# Mutating a minibinder against ribosomal protein uS11

The target was small ribosomal subunit protein uS11 from Holosporaceae.

Target sequence: MSKKKRVGVKKKSVHKSGKVYIKATSNNTIMTLVSNETKQVIAWCSPGVVNIKGSRKSTPYAAQTAANKLSEKMHEFGMVEVDIVLVGLGSGRDSAMKAIQGNGFRINSVEDRTSFPHNGCKLPRRPRV

Starting binder, 86 residues: HDEDEEEEILRVAEILAIAANRSVKRAVERNGLGVDGFNIFVEGVDPDDIELEVDVEDYLSEEDEEILEEFVEELLEDMKEKLREN

Folding the sequences together gives this model.
């Protein structure tokens, strides 16, 4: 059975439009929810994967699971419209994005902001001076 | 500037993620919790208006529940401290 531990103080709030930043590295997938109305972070989540049951390739599944749970929180905020921003090329990226897309939001945009990966940093900089 | 606002948003998320990942990994390794995975959810980024939730998808004994409770409380205090530093 699932066990949940919640601590802290949180005021309930309503945010109809949000932006989800999916930062995906080879080791982690972090989803940050920003309200388009207040321009502030209102939630984030990170999946934790423990290799006790023998799989080191569960990052896509863990990212999907975390994204589905984040989507539940987004519905609790009353969110209807969502923008997706992708950062990085980690293995959980597509799984997290697809999970959010499948949770009934109106997806206004999907933007890849992998900030200056090898594509954007092809030209060498001058040597350090 | 718009770039400064976005940078601040991502910085806060990274600070929280680093703290949470370190603490959860340590708790799992030290206590040998027999879980497949967990999810960390944080609502808010204001140290006076923040809620932390850790969701474990497996059965826990009474001892493990107490360990998790203490861990979650410690993690929240670490997050509040990091948020106050910025």
């Amino acid at each position: 059975m699932s066990k949940k531990k919640r601590v802290g103080v949180k005021k309930k709030s309503v945010h109809k439009s949000g932006k989800v930043y999916i930062k995906a590295t080879s080791n982690n997938t972090i989803m940050t929810l920003v309200s388009n109305e207040t321009k502030q972070v209102i939630a984030w989540c990170s999946p934790g994967v423990v290799n006790i049951k023998g799989s080191r390739k569960s990052t896509p599944y863990a990212a999907q699971t975390a994204a589905n749970k984040l989507s539940e929180k987004m519905h609790e905020f009353g969110m209807v419209e969502v923008d997706i921003v992708l950062v990085g090329l980690g293995s959980g990226r597509d799984s997290a994005m697809k999970a959010i897309q499948g949770n009934g939001f109106r997806i206004n945009s999907v933007e890849d902001r992998t900030s200056f990966p090898h594509n954007g940093c092809k030209l060498p900089r001058r040597p350090r001076v | 500037h718009d770039e400064d606002e976005e940078e601040e948003i991502l910085r806060v998320a990274e600070i929280l993620a680093i703290a949470a990942n370190r603490s959860v990994k340590r708790a799992v390794e030290r206590n040998g919790l027999g879980v497949d995975g967990f999810n960390i959810f944080v609502e808010g980024v204001d140290p006076d208006d923040i809620e932390l939730e850790v969701d474990v998808e497996d059965y826990l004994s009474e001892e493990d529940e107490e360990i998790l409770e203490e861990f979650v409380e410690e993690l929240l205090e670490d997050m509040k401290e990091k948020l106050r530093e910025n």

All structures and binding outcomes here were computed, with no measured affinities behind them.

## Ile40 to Leu, Glu51 to Asp

Mutating binder Ile40 to Leu and Glu51 to Asp was predicted to be neutral for binding. Leu40, in the first strand, kept the backbone hydrogen bond to target Ser46. In the second strand, the shorter Asp51 lost glutamate's salt bridge to target Arg6 and its packing on Arg6 and Lys10, apparently at little net cost. The starting design remained the parent.

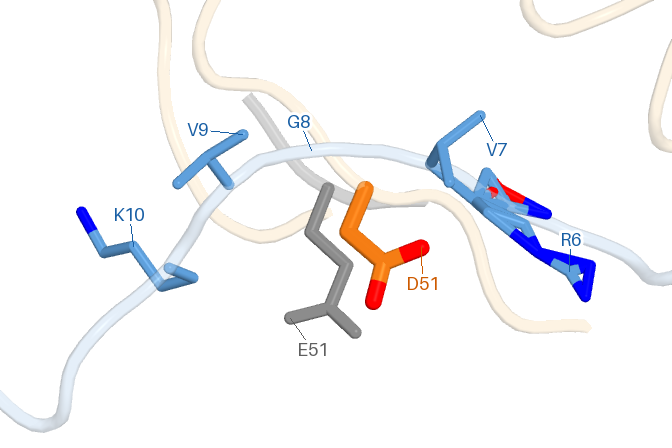
Binder Glu51 to Asp beside target Arg6 through Lys10, with the old side chain gray, the new one orange and target residues blue. Each close-up shows one of several predicted models, with close polar atoms joined by dashes; the text goes by what most predictions agree on, which may be fewer bonds.

## Asn21 to Gln, Glu65 to Gln

After Asn21 to Gln and Glu65 to Gln, the binder likely bound as before. In the first helix, Gln21 made hydrogen bonds to target Ser46 and the Pro47 backbone, which Asn21 had not. In the second helix, Gln65 gave up a salt bridge to target Lys3. Gain and loss may have cancelled, and neither mutation was kept.

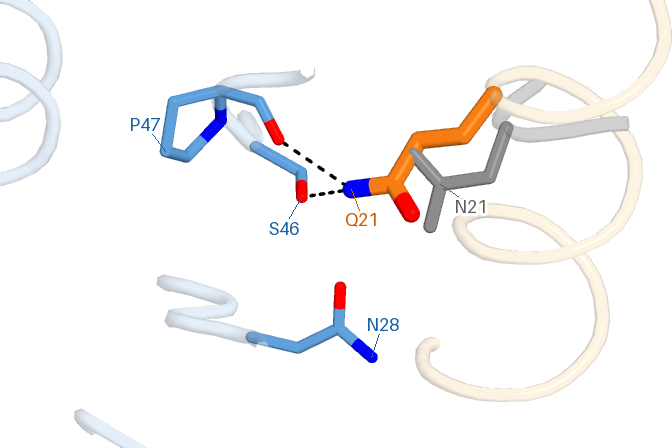
Binder Asn21 to Gln near target Asn28, Ser46 and Pro47.

## Leu33 to Arg, Glu57 to Gly

Between the parent and the mutant with Leu33 to Arg and Glu57 to Gly, the predicted better binder was the parent, by far. The mutant could not be reliably placed on the target. Both loop residues had only grazed it, Leu33 at target Ile52 and Glu57 at target Ser2, so the contacts did not explain the drop.

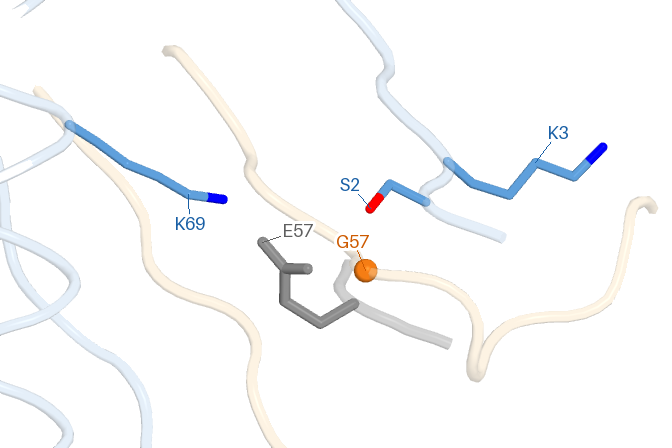
Binder Glu57 to Gly, overlaid on the parent's pose, near target Ser2, Lys3 and Lys69.

## Glu51 to Val, Glu65 to Phe

With Glu51 to Val and Glu65 to Phe, predicted binding came out stronger than the parent's. Val51 traded the salt bridge to target Arg6 for packing along Arg6, Gly8, Val9 and Lys10, while binder Glu43 picked up Arg6. Phe65 lost the bridge to target Lys3 but lay against Lys3, Lys4 and Lys5.

Lysine and arginine have long hydrocarbon stems that nonpolar groups can cover, and valine suits strands. Either mutation could have supplied the gain. This mutant became the parent.

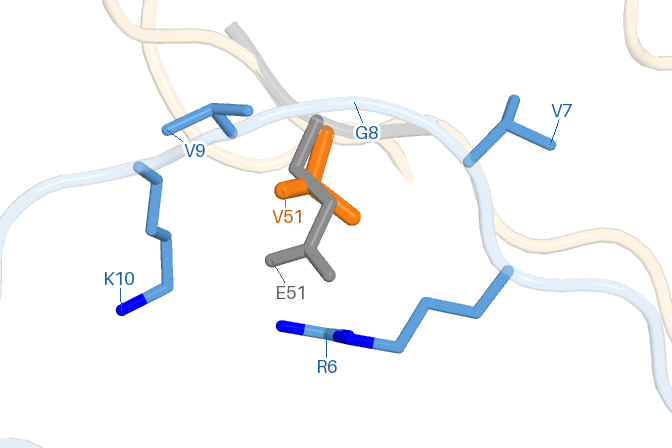
Binder Glu51 to Val alongside target Arg6 through Lys10.

## Leu10 to Thr, Asp49 to Gln

In the modelled complex, the mutant with Leu10 to Thr and Asp49 to Gln bound far less favorably than the parent, with no dependable binding mode. Leu10, in the first helix, had packed on target Tyr21. Loop residue Asp49 had rested on target Lys10 and Lys11 and hydrogen bonded to the Lys11 backbone. Reduced nonpolar contact or the loss of an acid beside lysines could have been responsible.

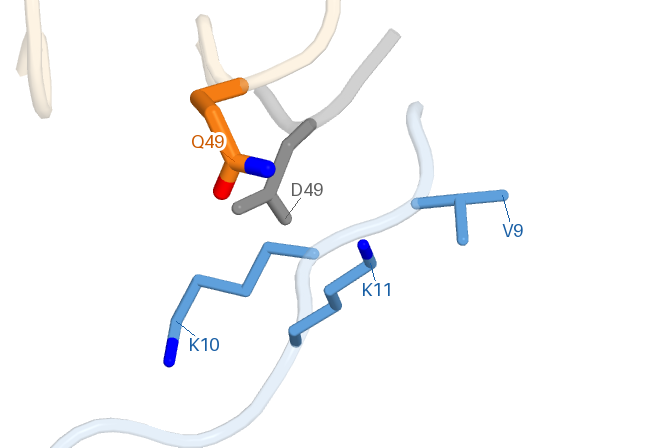
Binder Asp49 to Gln, overlaid on the parent's pose, beside target Val9, Lys10 and Lys11.

## Leu10 to Val, Tyr59 to Glu

Introduced into the parent, Leu10 to Val and Tyr59 to Glu produced a predicted gain in binding. Val10 kept the packing on target Tyr21 and added Thr32. Loop residue 59 made little contact before or after, though Glu59 brought negative charge near target Lys3. A better fit or a better charge match may have helped, and both mutations were carried forward.

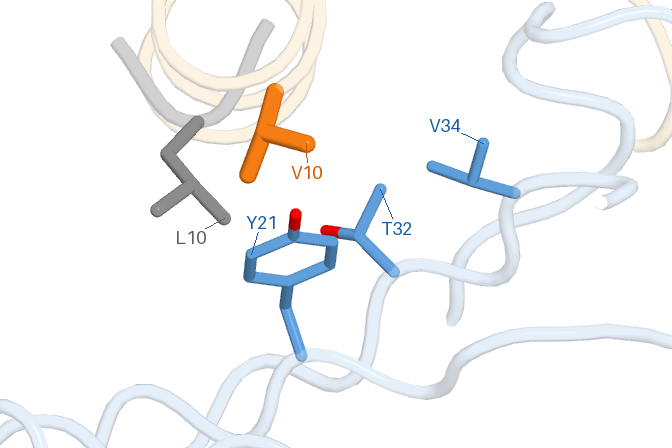
Binder Leu10 to Val with target Tyr21, Thr32 and Val34.

## Val10 to Ala, Val54 to Ala

Val10 to Ala with Val54 to Ala was predicted to be very unfavorable, and gave no trustworthy complex. Alanine offered less surface to target Tyr21 and Thr32. Val54 had paired with target Lys5 through its backbone, which alanine can also do, but alanine favors strands less. Either could have mattered.

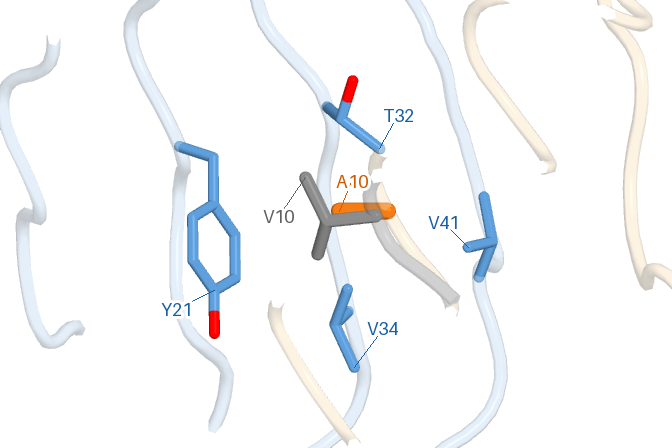
Binder Val10 to Ala near target Tyr21, Thr32, Val34 and Val41.

## Phe41 to Lys, Glu59 to Met

After Phe41 to Lys and Glu59 to Met, the binder likely bound much more loosely, and its position became uncertain. Phe41, in the first strand, had packed on target Cys45, Lys69, Leu70 and Lys73, so lysine there plausibly met repulsion. Met59 also removed an acid near target Lys3.

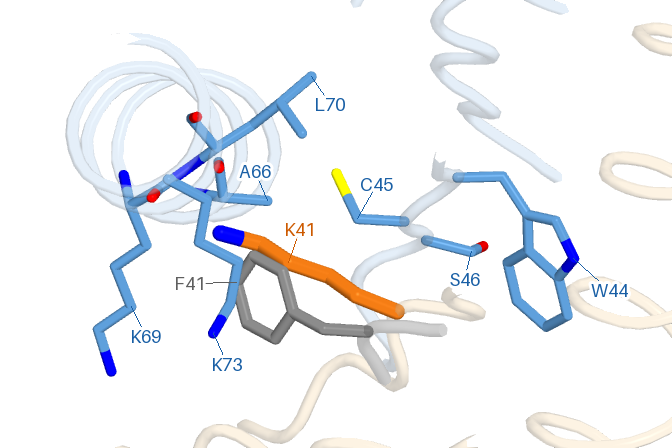
Binder Phe41 to Lys, overlaid on the parent's pose, near target Cys45, Lys69, Leu70 and Lys73.

## Phe38 to Leu, Glu53 to Arg

Against the mutant with Phe38 to Leu and Glu53 to Arg, the parent was by far the better predicted binder. No convincing arrangement emerged for the mutant. Phe38, in the first strand, had covered target Gly48 and Val50, and Glu53, in the second, had formed salt bridges with target Arg6 and Lys73. Reversing that charge was an obvious suspect, although losing the ring may also have hurt.

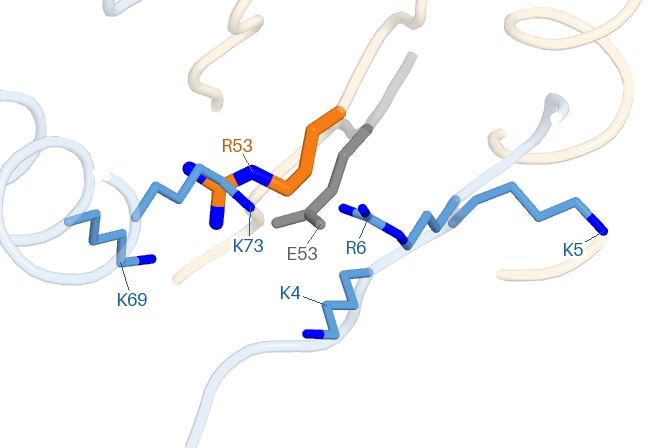
Binder Glu53 to Arg, overlaid on the parent's pose, near target Lys4, Arg6, Lys69 and Lys73.

## Asn21 to Ser, Glu29 to Asp

With Asn21 to Ser and Glu29 to Asp, computed binding came out weaker than the parent's. In this parent, Asn21 hydrogen bonded to target Ser46 and the Pro47 backbone, as Gln21 had earlier. Serine lost those bonds, probably for lack of reach. Residue 29, in the same helix, only brushed target Val50 either way, though aspartate is a poorer helix former.

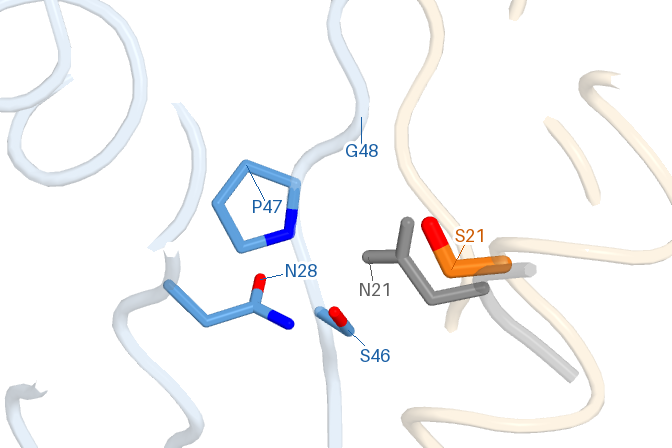
Binder Asn21 to Ser near target Asn28, Ser46, Pro47 and Gly48.

## Glu43 to Lys, Leu52 to His

In the models, the mutant with Glu43 to Lys and Leu52 to His bound far less favorably, without a well-defined placement. Glu43, in the first strand, had bridged to target Arg6 and Lys73, which would be expected to repel lysine. Histidine may also have unsettled the second strand, where Leu52 had paired with the backbone of target Val7.

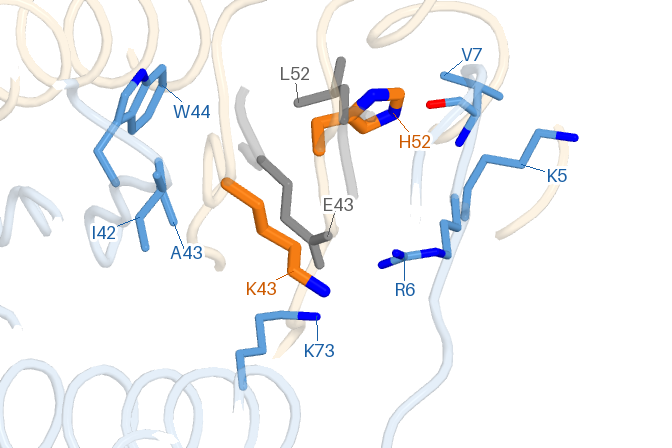
Binder Glu43 to Lys and Leu52 to His, overlaid on the parent's pose, near target Arg6, Val7, Trp44 and Lys73.

## Val51 to Ala, Leu76 to Ala

Introducing Val51 to Ala and Leu76 to Ala produced no net change in predicted binding. Of valine's packing, Ala51 kept only target Gly8, while Ala76 in the second helix still touched target Val7. Valine's broader coverage therefore seemed dispensable. The parent stayed.

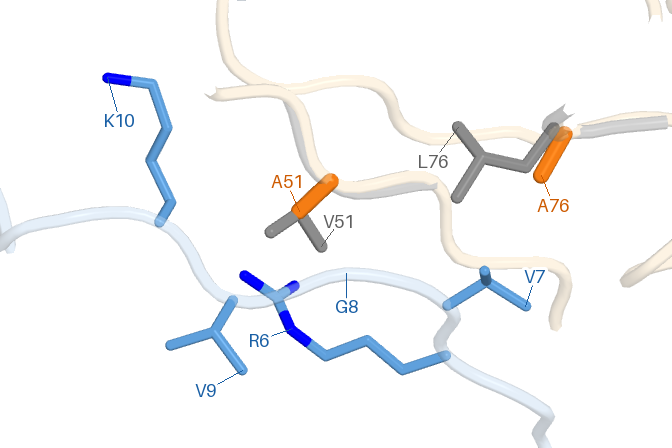
Binder Val51 to Ala and Leu76 to Ala with target Arg6 through Lys10.

## Val28 to Ile, Phe41 to Glu

Val28 to Ile with Phe41 to Glu was neutral for predicted binding. Ile28, in the first helix, packed on target Val50 as valine had. Glu41 lost target Leu70 but still lay against Cys45, Lys69 and Lys73, and gained a salt bridge to Lys73. That bridge perhaps offset the missing ring. Neither mutation was retained.

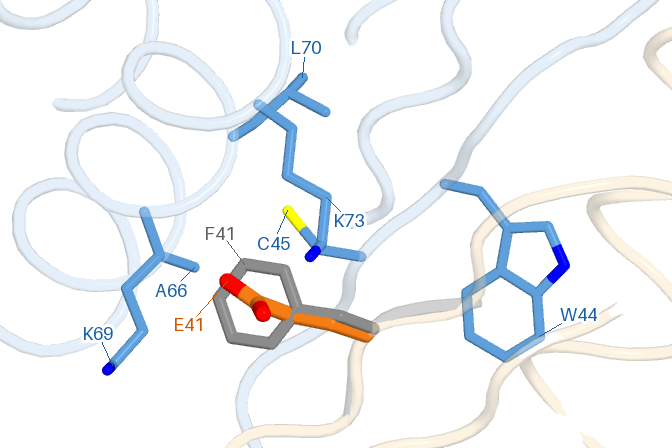
Binder Phe41 to Glu near target Cys45, Lys69, Leu70 and Lys73.

## Glu14 to Leu, Glu69 to Asn

After Glu14 to Leu and Glu69 to Asn, the binder likely bound much more loosely. Leu14, in the first helix, kept the packing on target Lys23 and Ile30 but lost the salt bridge to Lys23. Asn69, in the second helix, still touched target Lys5. With packing at both sites preserved, the missing negative charges were a plausible cause.

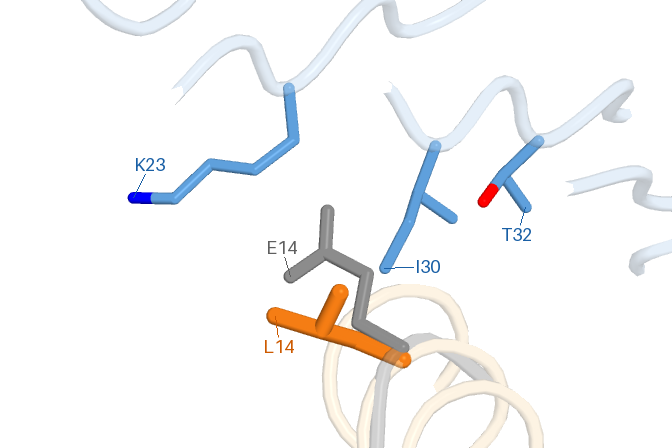
Binder Glu14 to Leu with target Lys23, Ile30 and Thr32.

## Ala13 to Met, Ala17 to Ile

Of the parent and the mutant with Ala13 to Met and Ala17 to Ile, the predictions preferred the parent. Met13 touched target Val41 and Trp44, as alanine had, and Ile17 extended its packing from target Ile30 and Trp44 to Cys45 and Ser46. Binder Ile40, however, lost Trp44. The added bulk may have crowded the closely fitting first helix.

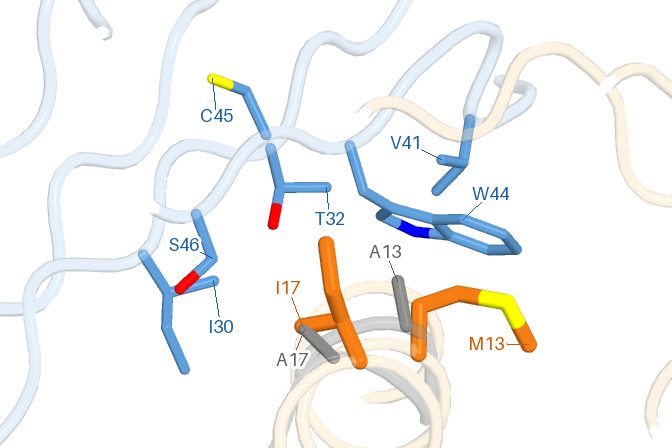
Binder Ala13 to Met and Ala17 to Ile near target Ile30, Val41, Trp44, Cys45 and Ser46.

## Glu6 to Val, Ala20 to Phe

With Glu6 to Val and Ala20 to Phe, both in the first helix, modelled binding came out weaker. Glu6 had made a salt bridge to target Lys19 and a hydrogen bond to Tyr21, whereas Val6 only packed on target Val34 and Lys39. Phe20 gained packing on target Trp44, which alanine had scarcely reached. The lost polar bonds may have outweighed this, or the ring may itself have crowded the site.

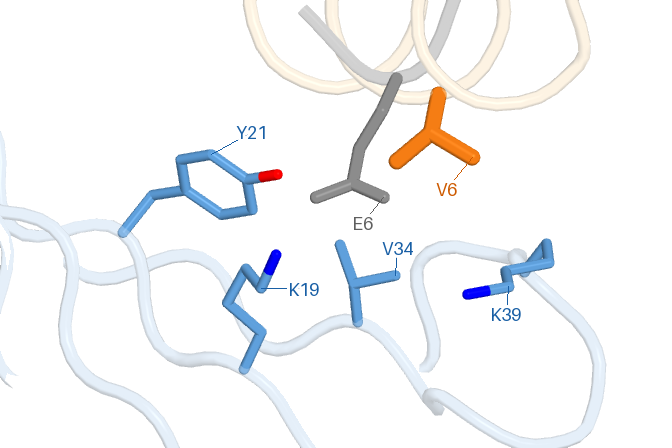
Binder Glu6 to Val near target Lys19, Tyr21, Val34 and Lys39.

## Val35 to Gln, Leu60 to Met

In the computed complex, the mutant with Val35 to Gln and Leu60 to Met bound less favorably than the parent. Residue 35 stayed at the fringe of target Val50 and Ile52, and residue 60 kept its backbone hydrogen bond to target Lys3. These unchanged loop contacts offered no explanation.

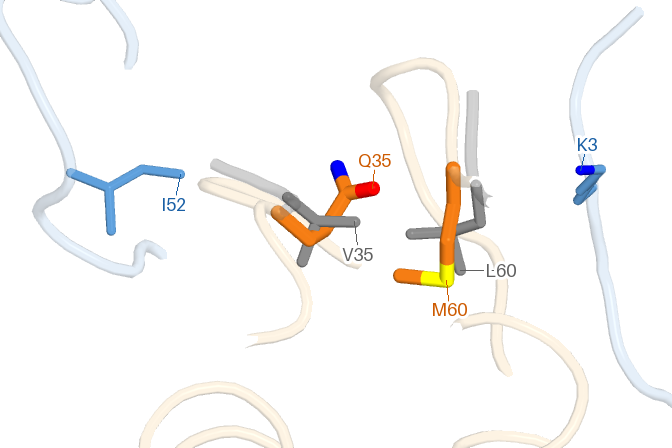
Binder Val35 to Gln and Leu60 to Met with target Lys3 and Ile52.

## Ile9 to Gln, Asp55 to Glu

Introduced into the parent, Ile9 to Gln and Asp55 to Glu produced a gain in predicted binding. Gln9, in the first helix, kept the packing on target Gln40 and Val41 and added a hydrogen bond to the Val41 backbone. The longer Glu55, in the second strand, kept target Lys4 and the salt bridge to Lys69 while also hydrogen bonding to Ser2. Either added bond could have helped. This mutant became the parent.

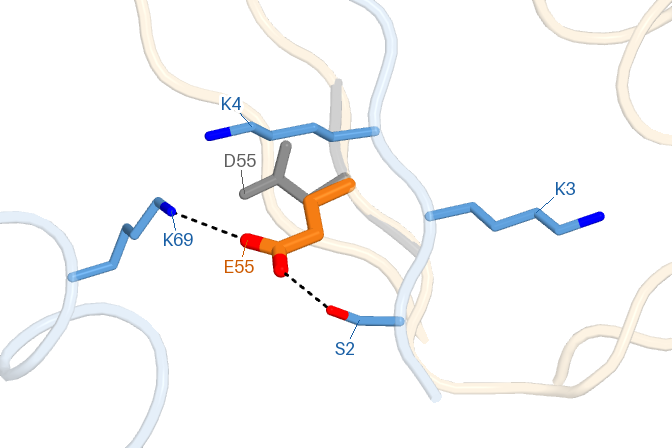
Binder Asp55 to Glu with target Ser2, Lys3, Lys4 and Lys69.

## Phe41 to Met, Glu55 to Gln

Phe41 to Met with Glu55 to Gln was predicted to be neutral. Met41 kept target Cys45 and Leu70, exchanging Ala43 and Lys73 for Lys69. Gln55 lost the bond to target Ser2 and the bridge to Lys69 but packed on Lys4 and Lys69, so those polar contacts did not appear essential. The parent stayed.

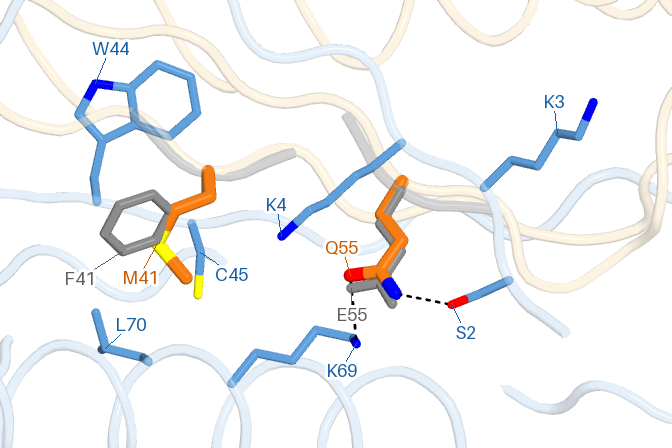
Binder Phe41 to Met and Glu55 to Gln near target Ser2, Lys4, Cys45, Lys69 and Leu70.

## What the predictions favored

The best design carried Ile9 to Gln, Leu10 to Val, Glu51 to Val, Asp55 to Glu, Tyr59 to Glu and Glu65 to Phe, and was predicted to bind far better than the start.

Final sequence: HDEDEEEEQVRVAEILAIAANRSVKRAVERNGLGVDGFNIFVEGVDPDDIVLEVEVEDELSEEDFEILEEFVEELLEDMKEKLREN

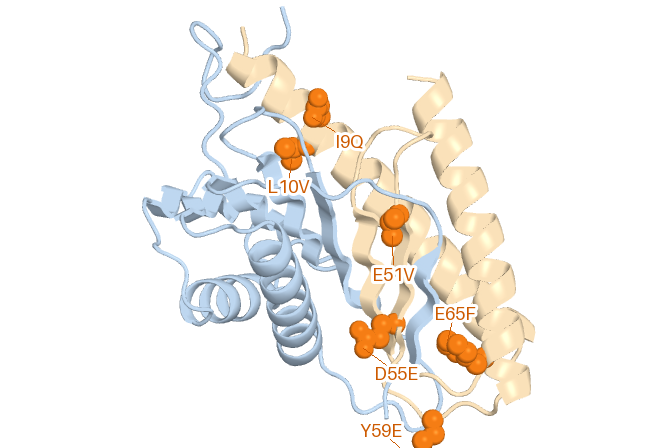
The final complex, with the target pale blue, the binder pale orange and side chains that differ from the start as orange spheres.

The modelled interface rested on backbone pairing, with binder residues 36 to 44 running along target Ile42 to Val50, and binder residues 50 to 56 along target Lys3 to Val9. Around this frame, the predictions favored acids at binder positions 6, 14, 43 and 53, facing target Lys19, Lys23, Arg6 and Lys73. Since mutations always came in pairs, such single-position preferences remained inferences.

In the binder's first helix, they favored Gln9, a compact nonpolar Val10, small residues at 13 and 17 beside target Trp44, and an amide at 21 to reach target Ser46. The best design also laid Phe38 over target Gly48 and Val50, and Phe65 against target Lys3 and Lys4. Binder position 41 accepted Phe, Met or Glu, 51 accepted Val or Ala, and 55 accepted Glu or Gln.

The clearest thing to avoid was added positive charge, as every mutant that introduced Lys or Arg against this basic target was predicted to bind far worse. The predictions also argued against removing the first helix's acids or enlarging its alanines.